# Tuning a nanobody against a Chloroflexota nucleotidyl transferase domain

Our target was a polymerase nucleotidyl transferase domain-containing protein from unclassified Chloroflexota, possibly just one domain of it.

Target sequence: MIGSKAVRQILYSLRKEAEQVLGKNLVDIFLFGSYAREDFTAESDIDILIVVNKSLTREEKNKMSCIISALSLENEVVIAYVIYKKEFFDNVGTPLILNVKEEGVKG

The site combined a helical face with a neighboring strand, and the binder was a nanobody.

Starting nanobody: QVQLQESGGGLVQAGSSLRLACAATGSSIRNAILGWYRQAPGKQRGMVAIIGVGNVTLYADSVKGRFTISRDNAKNTVYLQMNSLKPEDTATYYCHADDLKRYGDIYRHIIYWGQGTQVTVSS

In silico complex, binder last:
Amino acid sequence: MIGSKAVRQILYSLRKEAEQVLGKNLVDIFLFGSYAREDFTAESDIDILIVVNKSLTREEKNKMSCIISALSLENEVVIAYVIYKKEFFDNVGTPLILNVKEEGVKG
Amino acid sequence: QVQLQESGGGLVQAGSSLRLACAATGSSIRNAILGWYRQAPGKQRGMVAIIGVGNVTLYADSVKGRFTISRDNAKNTVYLQMNSLKPEDTATYYCHADDLKRYGDIYRHIIYWGQGTQVTVSS
């Protein structure tokens, strides 16, 4: 089980790698769920929302999945993630989006 | 369930080459993210190379230009070609498979590990 400091380092690493892959297409990365609320357990996923300007190409999706796979393996945690366009994030009130806006932590 | 078995490790001199293989059974690896990690005594596991769908690759800086990961989906096997080996490459090398699952809009990583194969590089 990792603590809040290690999760923050994972988010930092993810943002750096994502900026290299996505460039200006990357808008924000949010932590949400139990790690954002600080009520996580050893079995909790690290829940991440990645916000982008435009839909990812197949190559971008594949590179992002490899980066996140590497972080998950290196830190021995399960990472669960969602990628939404900024227009959708800003204008649609799904339960996930509402939770991110209420409790989300920018990475 | 995926089971992974590494082979190809051994004791070699610095500057030599080795090819590791990791054979999978139980399920196809065609759409998995595959890779190699290594662990030297007293150190944490470190990423060596990852190959994803579409043959996207990611390498640790310490091995770029010397190591090449590849996959053979017909043989259900991932390979690591290790050239110009150095004593600091000495480690147990573990194969892994990440069977990335989708639940609605959410992607989750499901990880399987091999048993490990020893690589020892002498001066």

Nothing here was measured: every structure and every effect on binding was computed. Numbering runs sequentially along each chain, without an antibody scheme.

At the outset, the nanobody's CDR1, CDR2 and framework met the target's helix between Asn62 and Glu74. CDR3 reached across to the target's strand around Tyr81 and to its loop residue Asp45. Each design was built on, and compared with, the best so far, which we'll call the incumbent.

## 1. H109Q

What H109Q produced was tighter predicted binding. In CDR3, His109 had rested against the target's Ile68, Ser69, Ile79 and Tyr81. Glutamine touched fewer residues but hydrogen-bonded to the target's Ser72 and Ile79 backbone, so its flexible amide plausibly suited the junction of helix and strand. The binder's Arg45 also gained a salt bridge to the target's Glu76. This design became the incumbent.

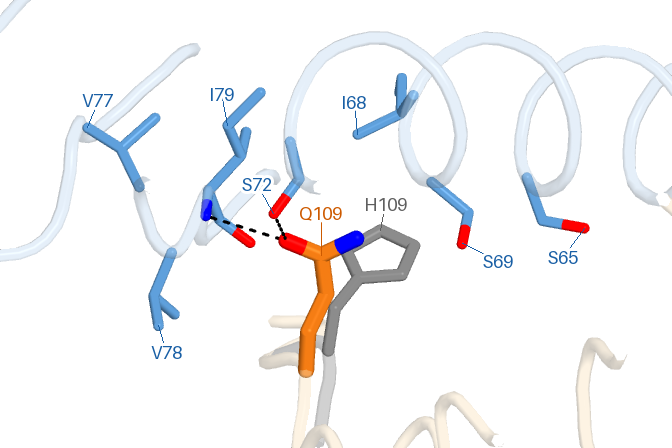
H109Q, with the old side chain gray, the new one orange, and target residues including Ser72 and Ile79 blue. Here and below, any dashes link polar atoms that lie close in one sampled model; the text goes by what most predictions agree on, which may be fewer bonds.

## 2. I33S/D105V

Seemingly, the I33S/D105V variant's predicted affinity was far lower than the incumbent's. Ile33 in CDR1 had lain against the target's Ser65 and Ser69, which the small serine only grazed. In CDR3, valine touched the target's Val82 and Tyr84 but could not keep aspartate's hydrogen bond to Tyr84. Either loss might have been responsible.

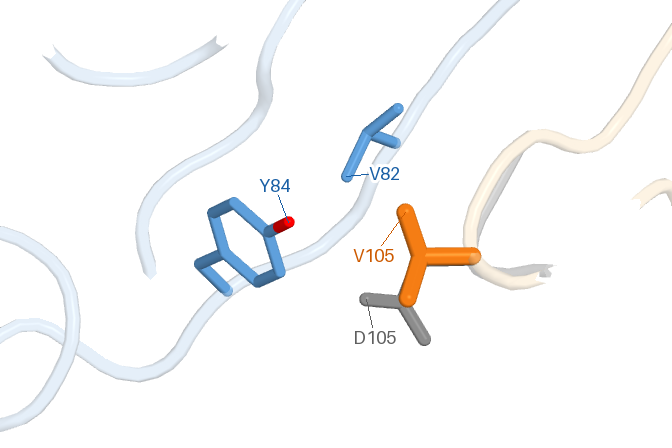
D105V beside the target's Val82 and Tyr84.

## 3. Y107L/Q109P

The bottom line on Y107L/Q109P was improved predicted binding. Leu107 kept tyrosine's backbone hydrogen bond and packing with the target's Tyr81, so the aromatic ring appeared dispensable. Pro109 gave up glutamine's hydrogen bonds but stayed against the target's Ile79. Proline may have stiffened CDR3 helpfully, though we cannot divide the credit. Both replacements were carried forward.

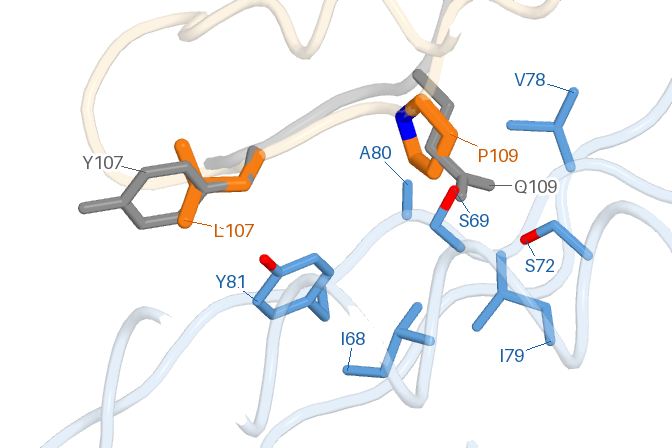
Y107L/Q109P with the target's Ser72, Ile79 and Tyr81.

## 4. D98H/I111G

D98H/I111G made modelled binding weaker. In CDR3, histidine preserved Asp98's hydrogen bond to the target's Ser69 and also reached its Leu73. Glycine, having no side chain, surrendered Ile111's contact with that leucine. The framework's Tyr37 also left the target's Glu74.

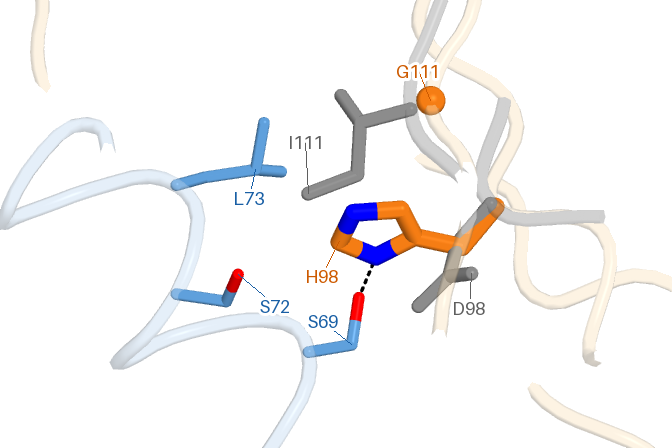
D98H/I111G near the target's Ser69, Ser72 and Leu73.

## 5. G52M/D98A

G52M/D98A produced much weaker predicted binding. Methionine in CDR2 settled against the target's Cys66, which glycine had only brushed, but neighboring Val53 lost its backbone hydrogen bond to the target's Asn62. Alanine, meanwhile, could not hydrogen-bond to the target's Ser69 as Asp98 had. The added greasy contact evidently did not compensate.

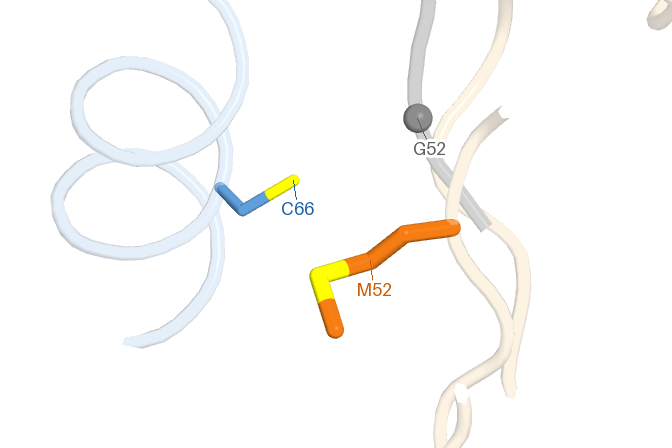
G52M next to the target's Cys66.

## 6. I33L/D98S

For I33L/D98S, computed affinity was far below the incumbent's. Leu33 retained isoleucine's contacts with the target's Ser65 and Cys66 but missed Ser69. Ser98 still hydrogen-bonded to that serine, without aspartate's packing. Both replacements thus loosened the fit around one target residue, a possible reason for the drop.

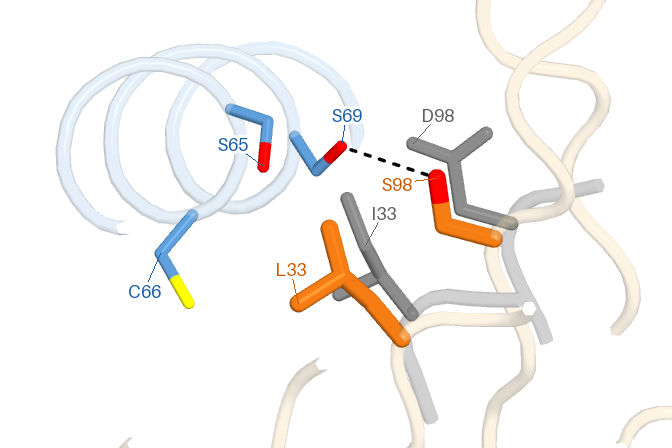
I33L/D98S with the target's Ser65, Cys66 and Ser69.

## 7. V56W/I111Y

The verdict on V56W/I111Y was much poorer predicted binding. Trp56 in CDR2 touched the same target residues as valine, Lys63 and Cys66. Tyr111 kept the contact with the target's Leu73 and added a hydrogen bond to Ser72. Yet the binder's Tyr37, Val53 and Leu58 lost interactions, suggesting that the extra bulk shifted the nanobody on the helix.

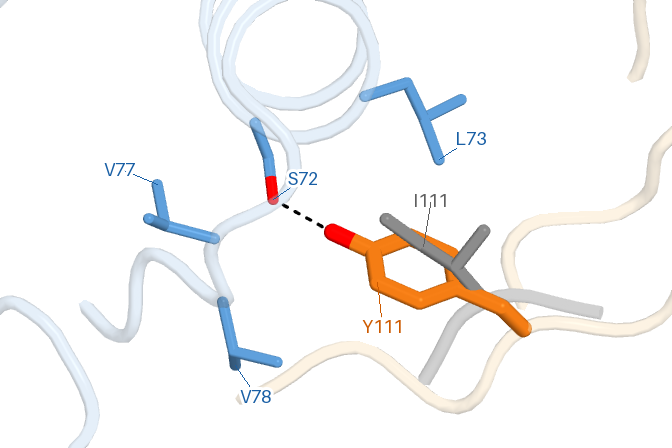
I111Y beside the target's Ser72, Leu73, Val77 and Val78.

## 8. I33M/R108L

I33M/R108L made predicted binding far weaker. Ile33 had covered the target's Ser65, Cys66 and Ser69, while Arg108 in CDR3 had formed a salt bridge with its Asp45 and leaned on Val78 and Ala80. Leucine cannot supply that charge, but the complex could not be modelled reliably, so the new contacts and the cause remained unknown.

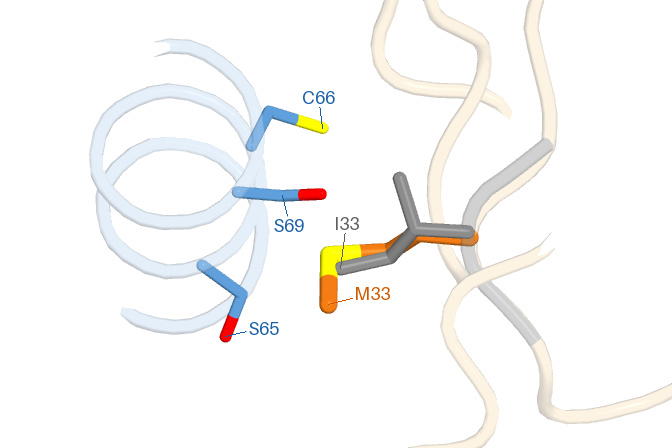
I33M near the target's Ser65, Cys66 and Ser69.

## 9. I33S/L58F

What came of I33S/L58F was much weaker computed binding. Ile33 and CDR2's Leu58 had both touched the target's Cys66. Shrinking one and enlarging the other might have spoiled that shared fit, but again there was no trustworthy binding arrangement to inspect.

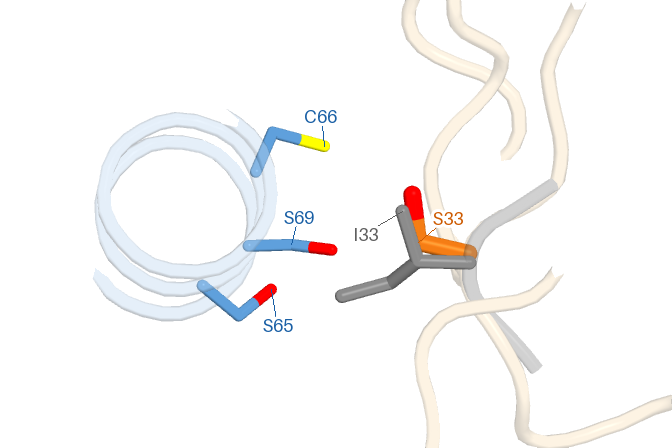
I33S, with the variant laid onto the earlier design's pose, near the target's Ser65, Cys66 and Ser69.

## 10. D98H

With D98H alone, affinity seemed lower than the incumbent's in the prediction. Histidine again kept the hydrogen bond to the target's Ser69 and reached Leu73. However, the binder's Ile111 lost that leucine, and its Ile33 lost the target's Cys66. In this setting, the ring may have displaced its neighbors.

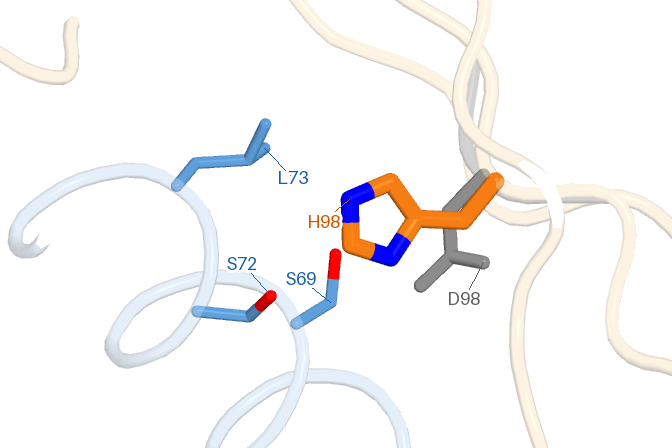
D98H with the target's Ser69, Ser72 and Leu73.

## 11. P109Y/I111Y

The upshot of P109Y/I111Y was far poorer predicted binding. Pro109 and Ile111 had met the target's Ile79 and Leu73, respectively. Two large rings so close together could have crowded CDR3, although the modelled complex was too uncertain to show it.

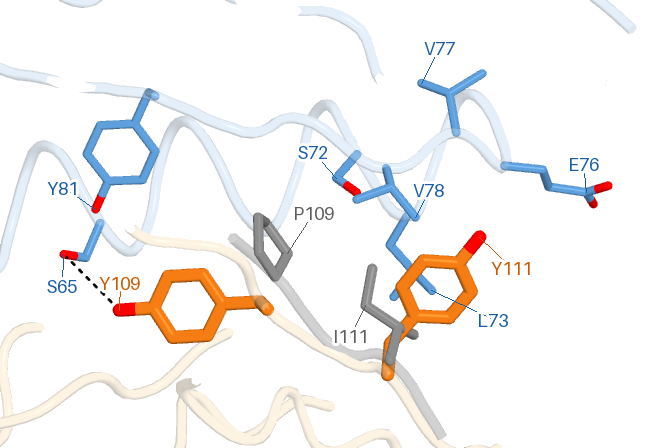
P109Y/I111Y near the target's Ser72, Leu73, Val78 and Tyr81.

## 12. I111G

I111G by itself made modelled binding far weaker. Position 111 lost its contact with the target's Leu73, and the binder's Asp98 no longer nestled against the target's Ser69. Glycine removes hydrophobic surface and frees the backbone, and either could have unsettled CDR3. The penalty had been milder alongside D98H, perhaps because histidine covered Leu73 instead.

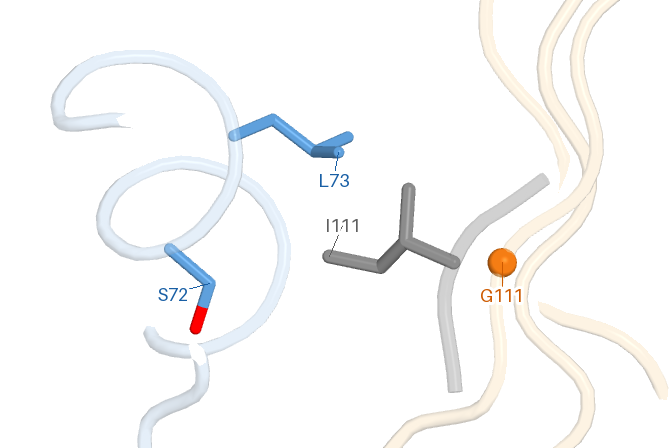
I111G beside the target's Ser72 and Leu73.

## 13. A32F/D98H

A32F/D98H yielded tighter predicted binding. His98 kept aspartate's hydrogen bond and packing with the target's Ser69, while neither alanine nor phenylalanine at CDR1 position 32 made lasting contact with the target. Since D98H alone had hurt this same incumbent, Phe32 made the difference, at least in histidine's company. The contacts did not explain why; it may have braced the binder's loops. Both replacements entered the new incumbent.

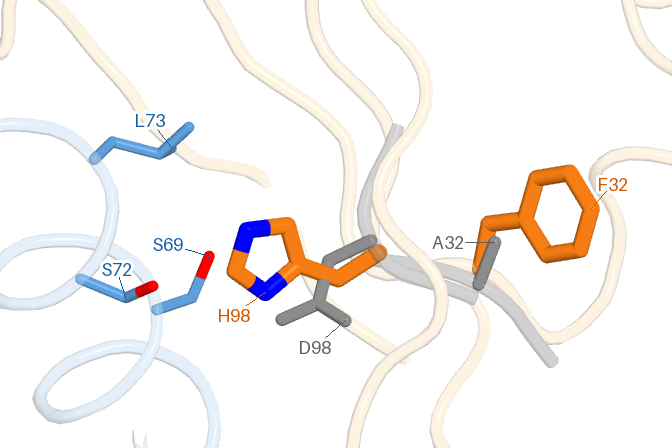
A32F/D98H, with the target's Ser69, Ser72 and Leu73.

## 14. I33H

The I33H variant's predicted affinity was far lower than the incumbent's. Histidine gained a hydrogen bond to the target's Ser65 and touched Cys66, but lost isoleucine's contact with Ser69. Here, position 33 was changed alone. Together with the serine, leucine and methionine designs, it suggested that this patch preferred isoleucine's particular branched, nonpolar shape.

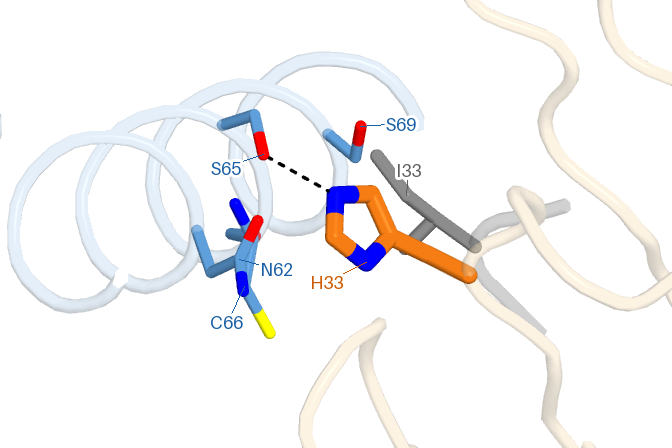
I33H with the target's Ser65, Cys66 and Ser69.

## 15. H98N/I111W

The bottom line on H98N/I111W was essentially unaffected predicted binding. Asn98 kept the hydrogen bond to the target's Ser69 but lost histidine's packing. Where Ile111 now only skimmed the target, tryptophan spread over its Ser72, Leu73, Val77 and Val78. The binder's Arg45 lost its salt bridge to the target's Glu76, so gains and losses may have cancelled. The incumbent stayed.

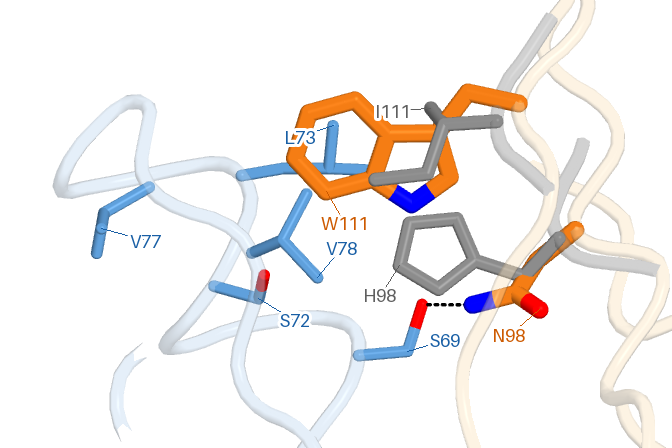
H98N/I111W near the target's Ser69, Ser72, Leu73, Val77 and Val78.

## 16. I111V

I111V made computed binding little different, and was not kept. Isoleucine had lightly touched the target's Ser72 and Val78, and valine just reached Leu73. In the framework, Tyr37 gained a hydrogen bond to the target's Ala70 backbone, while Arg45 lost its salt bridge. A smaller branched side chain apparently sufficed here.

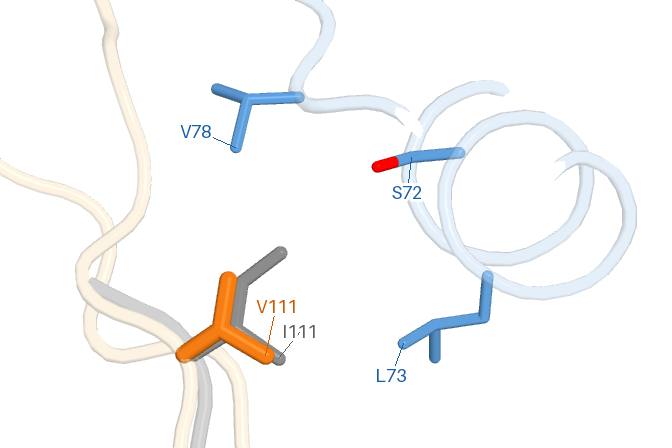
I111V beside the target's Ser72, Leu73 and Val78.

## 17. G54E/H98D

What G54E/H98D gave was weaker predicted binding. In CDR2, Gly54 had hardly met the target's Asn62; glutamate hydrogen-bonded to it and formed a salt bridge with the target's Arg58. But the binder's Val53 lost its backbone bond to Asn62, and Asp98 kept the hydrogen bond to the target's Ser69 without histidine's packing. Either loss could have outweighed the new charge pair.

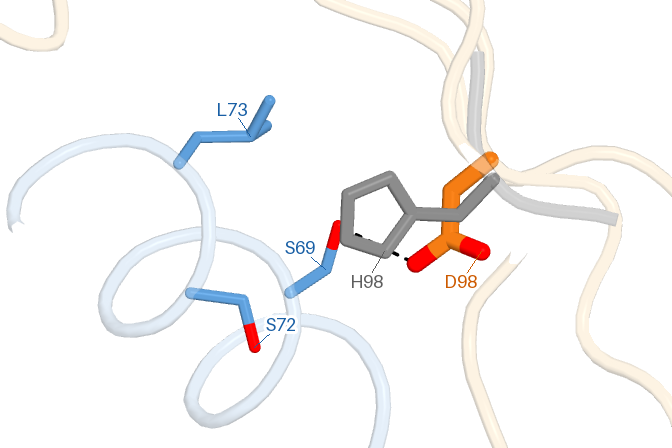
H98D with the target's Ser69, Ser72 and Leu73.

## 18. G54H/P109R

For G54H/P109R, expected affinity was far below the incumbent's. Gly54 had sat near the target's Asn62, and Pro109 against its Val78. Glycine and proline both shape loops, so exchanging them for large polar residues may have disturbed CDR2 or CDR3. No dependable complex emerged to tell us.

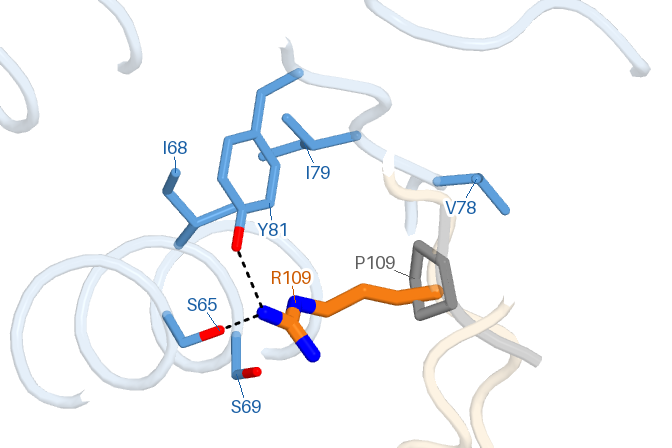
P109R near the target's Ser69, Val78, Ile79 and Tyr81.

## 19. H96Y

The verdict on H96Y was roughly unchanged predicted binding. At the base of CDR3, tyrosine lay against the target's Leu73 just as histidine had. Either ring seemed able to cover that leucine, and the incumbent remained.

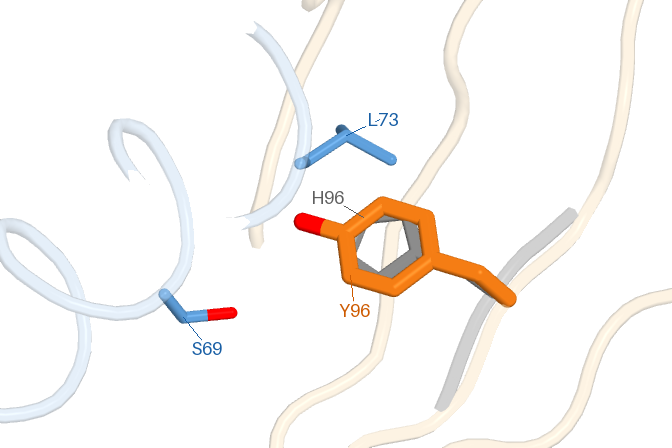
H96Y beside the target's Ser69 and Leu73.

## What this target wanted

The best design overall was design 13, carrying A32F/D98H/Y107L/H109P relative to the start. Its interface was modelled with confidence, and its predicted binding was far stronger than the starting nanobody's.

Final sequence: QVQLQESGGGLVQAGSSLRLACAATGSSIRNFILGWYRQAPGKQRGMVAIIGVGNVTLYADSVKGRFTISRDNAKNTVYLQMNSLKPEDTATYYCHAHDLKRYGDILRPIIYWGQGTQVTVSS

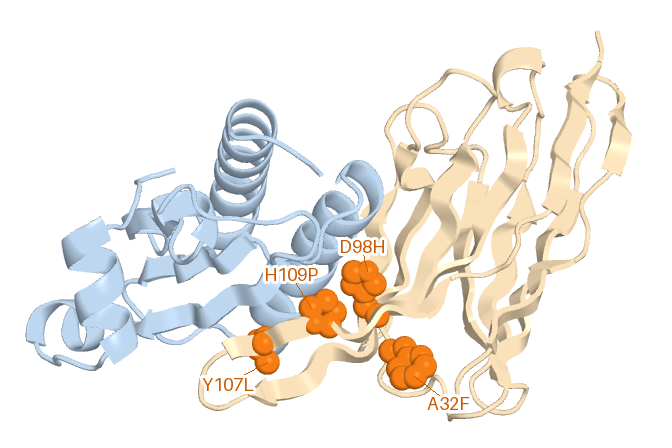
The final complex, with the target pale blue, the binder pale orange, and side chains that differ from the start as orange spheres.

Along the helix, the predictions favored isoleucine at binder position 33, against the target's Ser65 and Ser69. At 98 they favored a hydrogen-bonding partner for Ser69, with histidine preferred only alongside Phe32. The binder's Ile50, Val56 and Leu58 provided nonpolar cover for the target's Cys66, while Trp113 and a ring at 96 covered its Leu73.

Along the strand, the favored arrangement paired Leu107's backbone with the target's Tyr81 and placed compact Pro109 against its Val78. Around these, the binder's Asp105 hydrogen-bonded to the target's Tyr84, and the binder's Arg108 and Arg45 formed salt bridges with the target's Asp45 and Glu76, respectively. The individual worth of those polar links was never isolated.

The predictions argued most clearly against histidine at 33 and glycine at 111, although 111 tolerated valine and, with Asn98, tryptophan. Enlarging CDR2 residues, or putting tyrosine or arginine at 109, also fared badly, but always alongside another replacement. Above all, they favored preserving the existing fit across helix and strand, since a new hydrogen bond or salt bridge often failed to pay when established contacts slipped.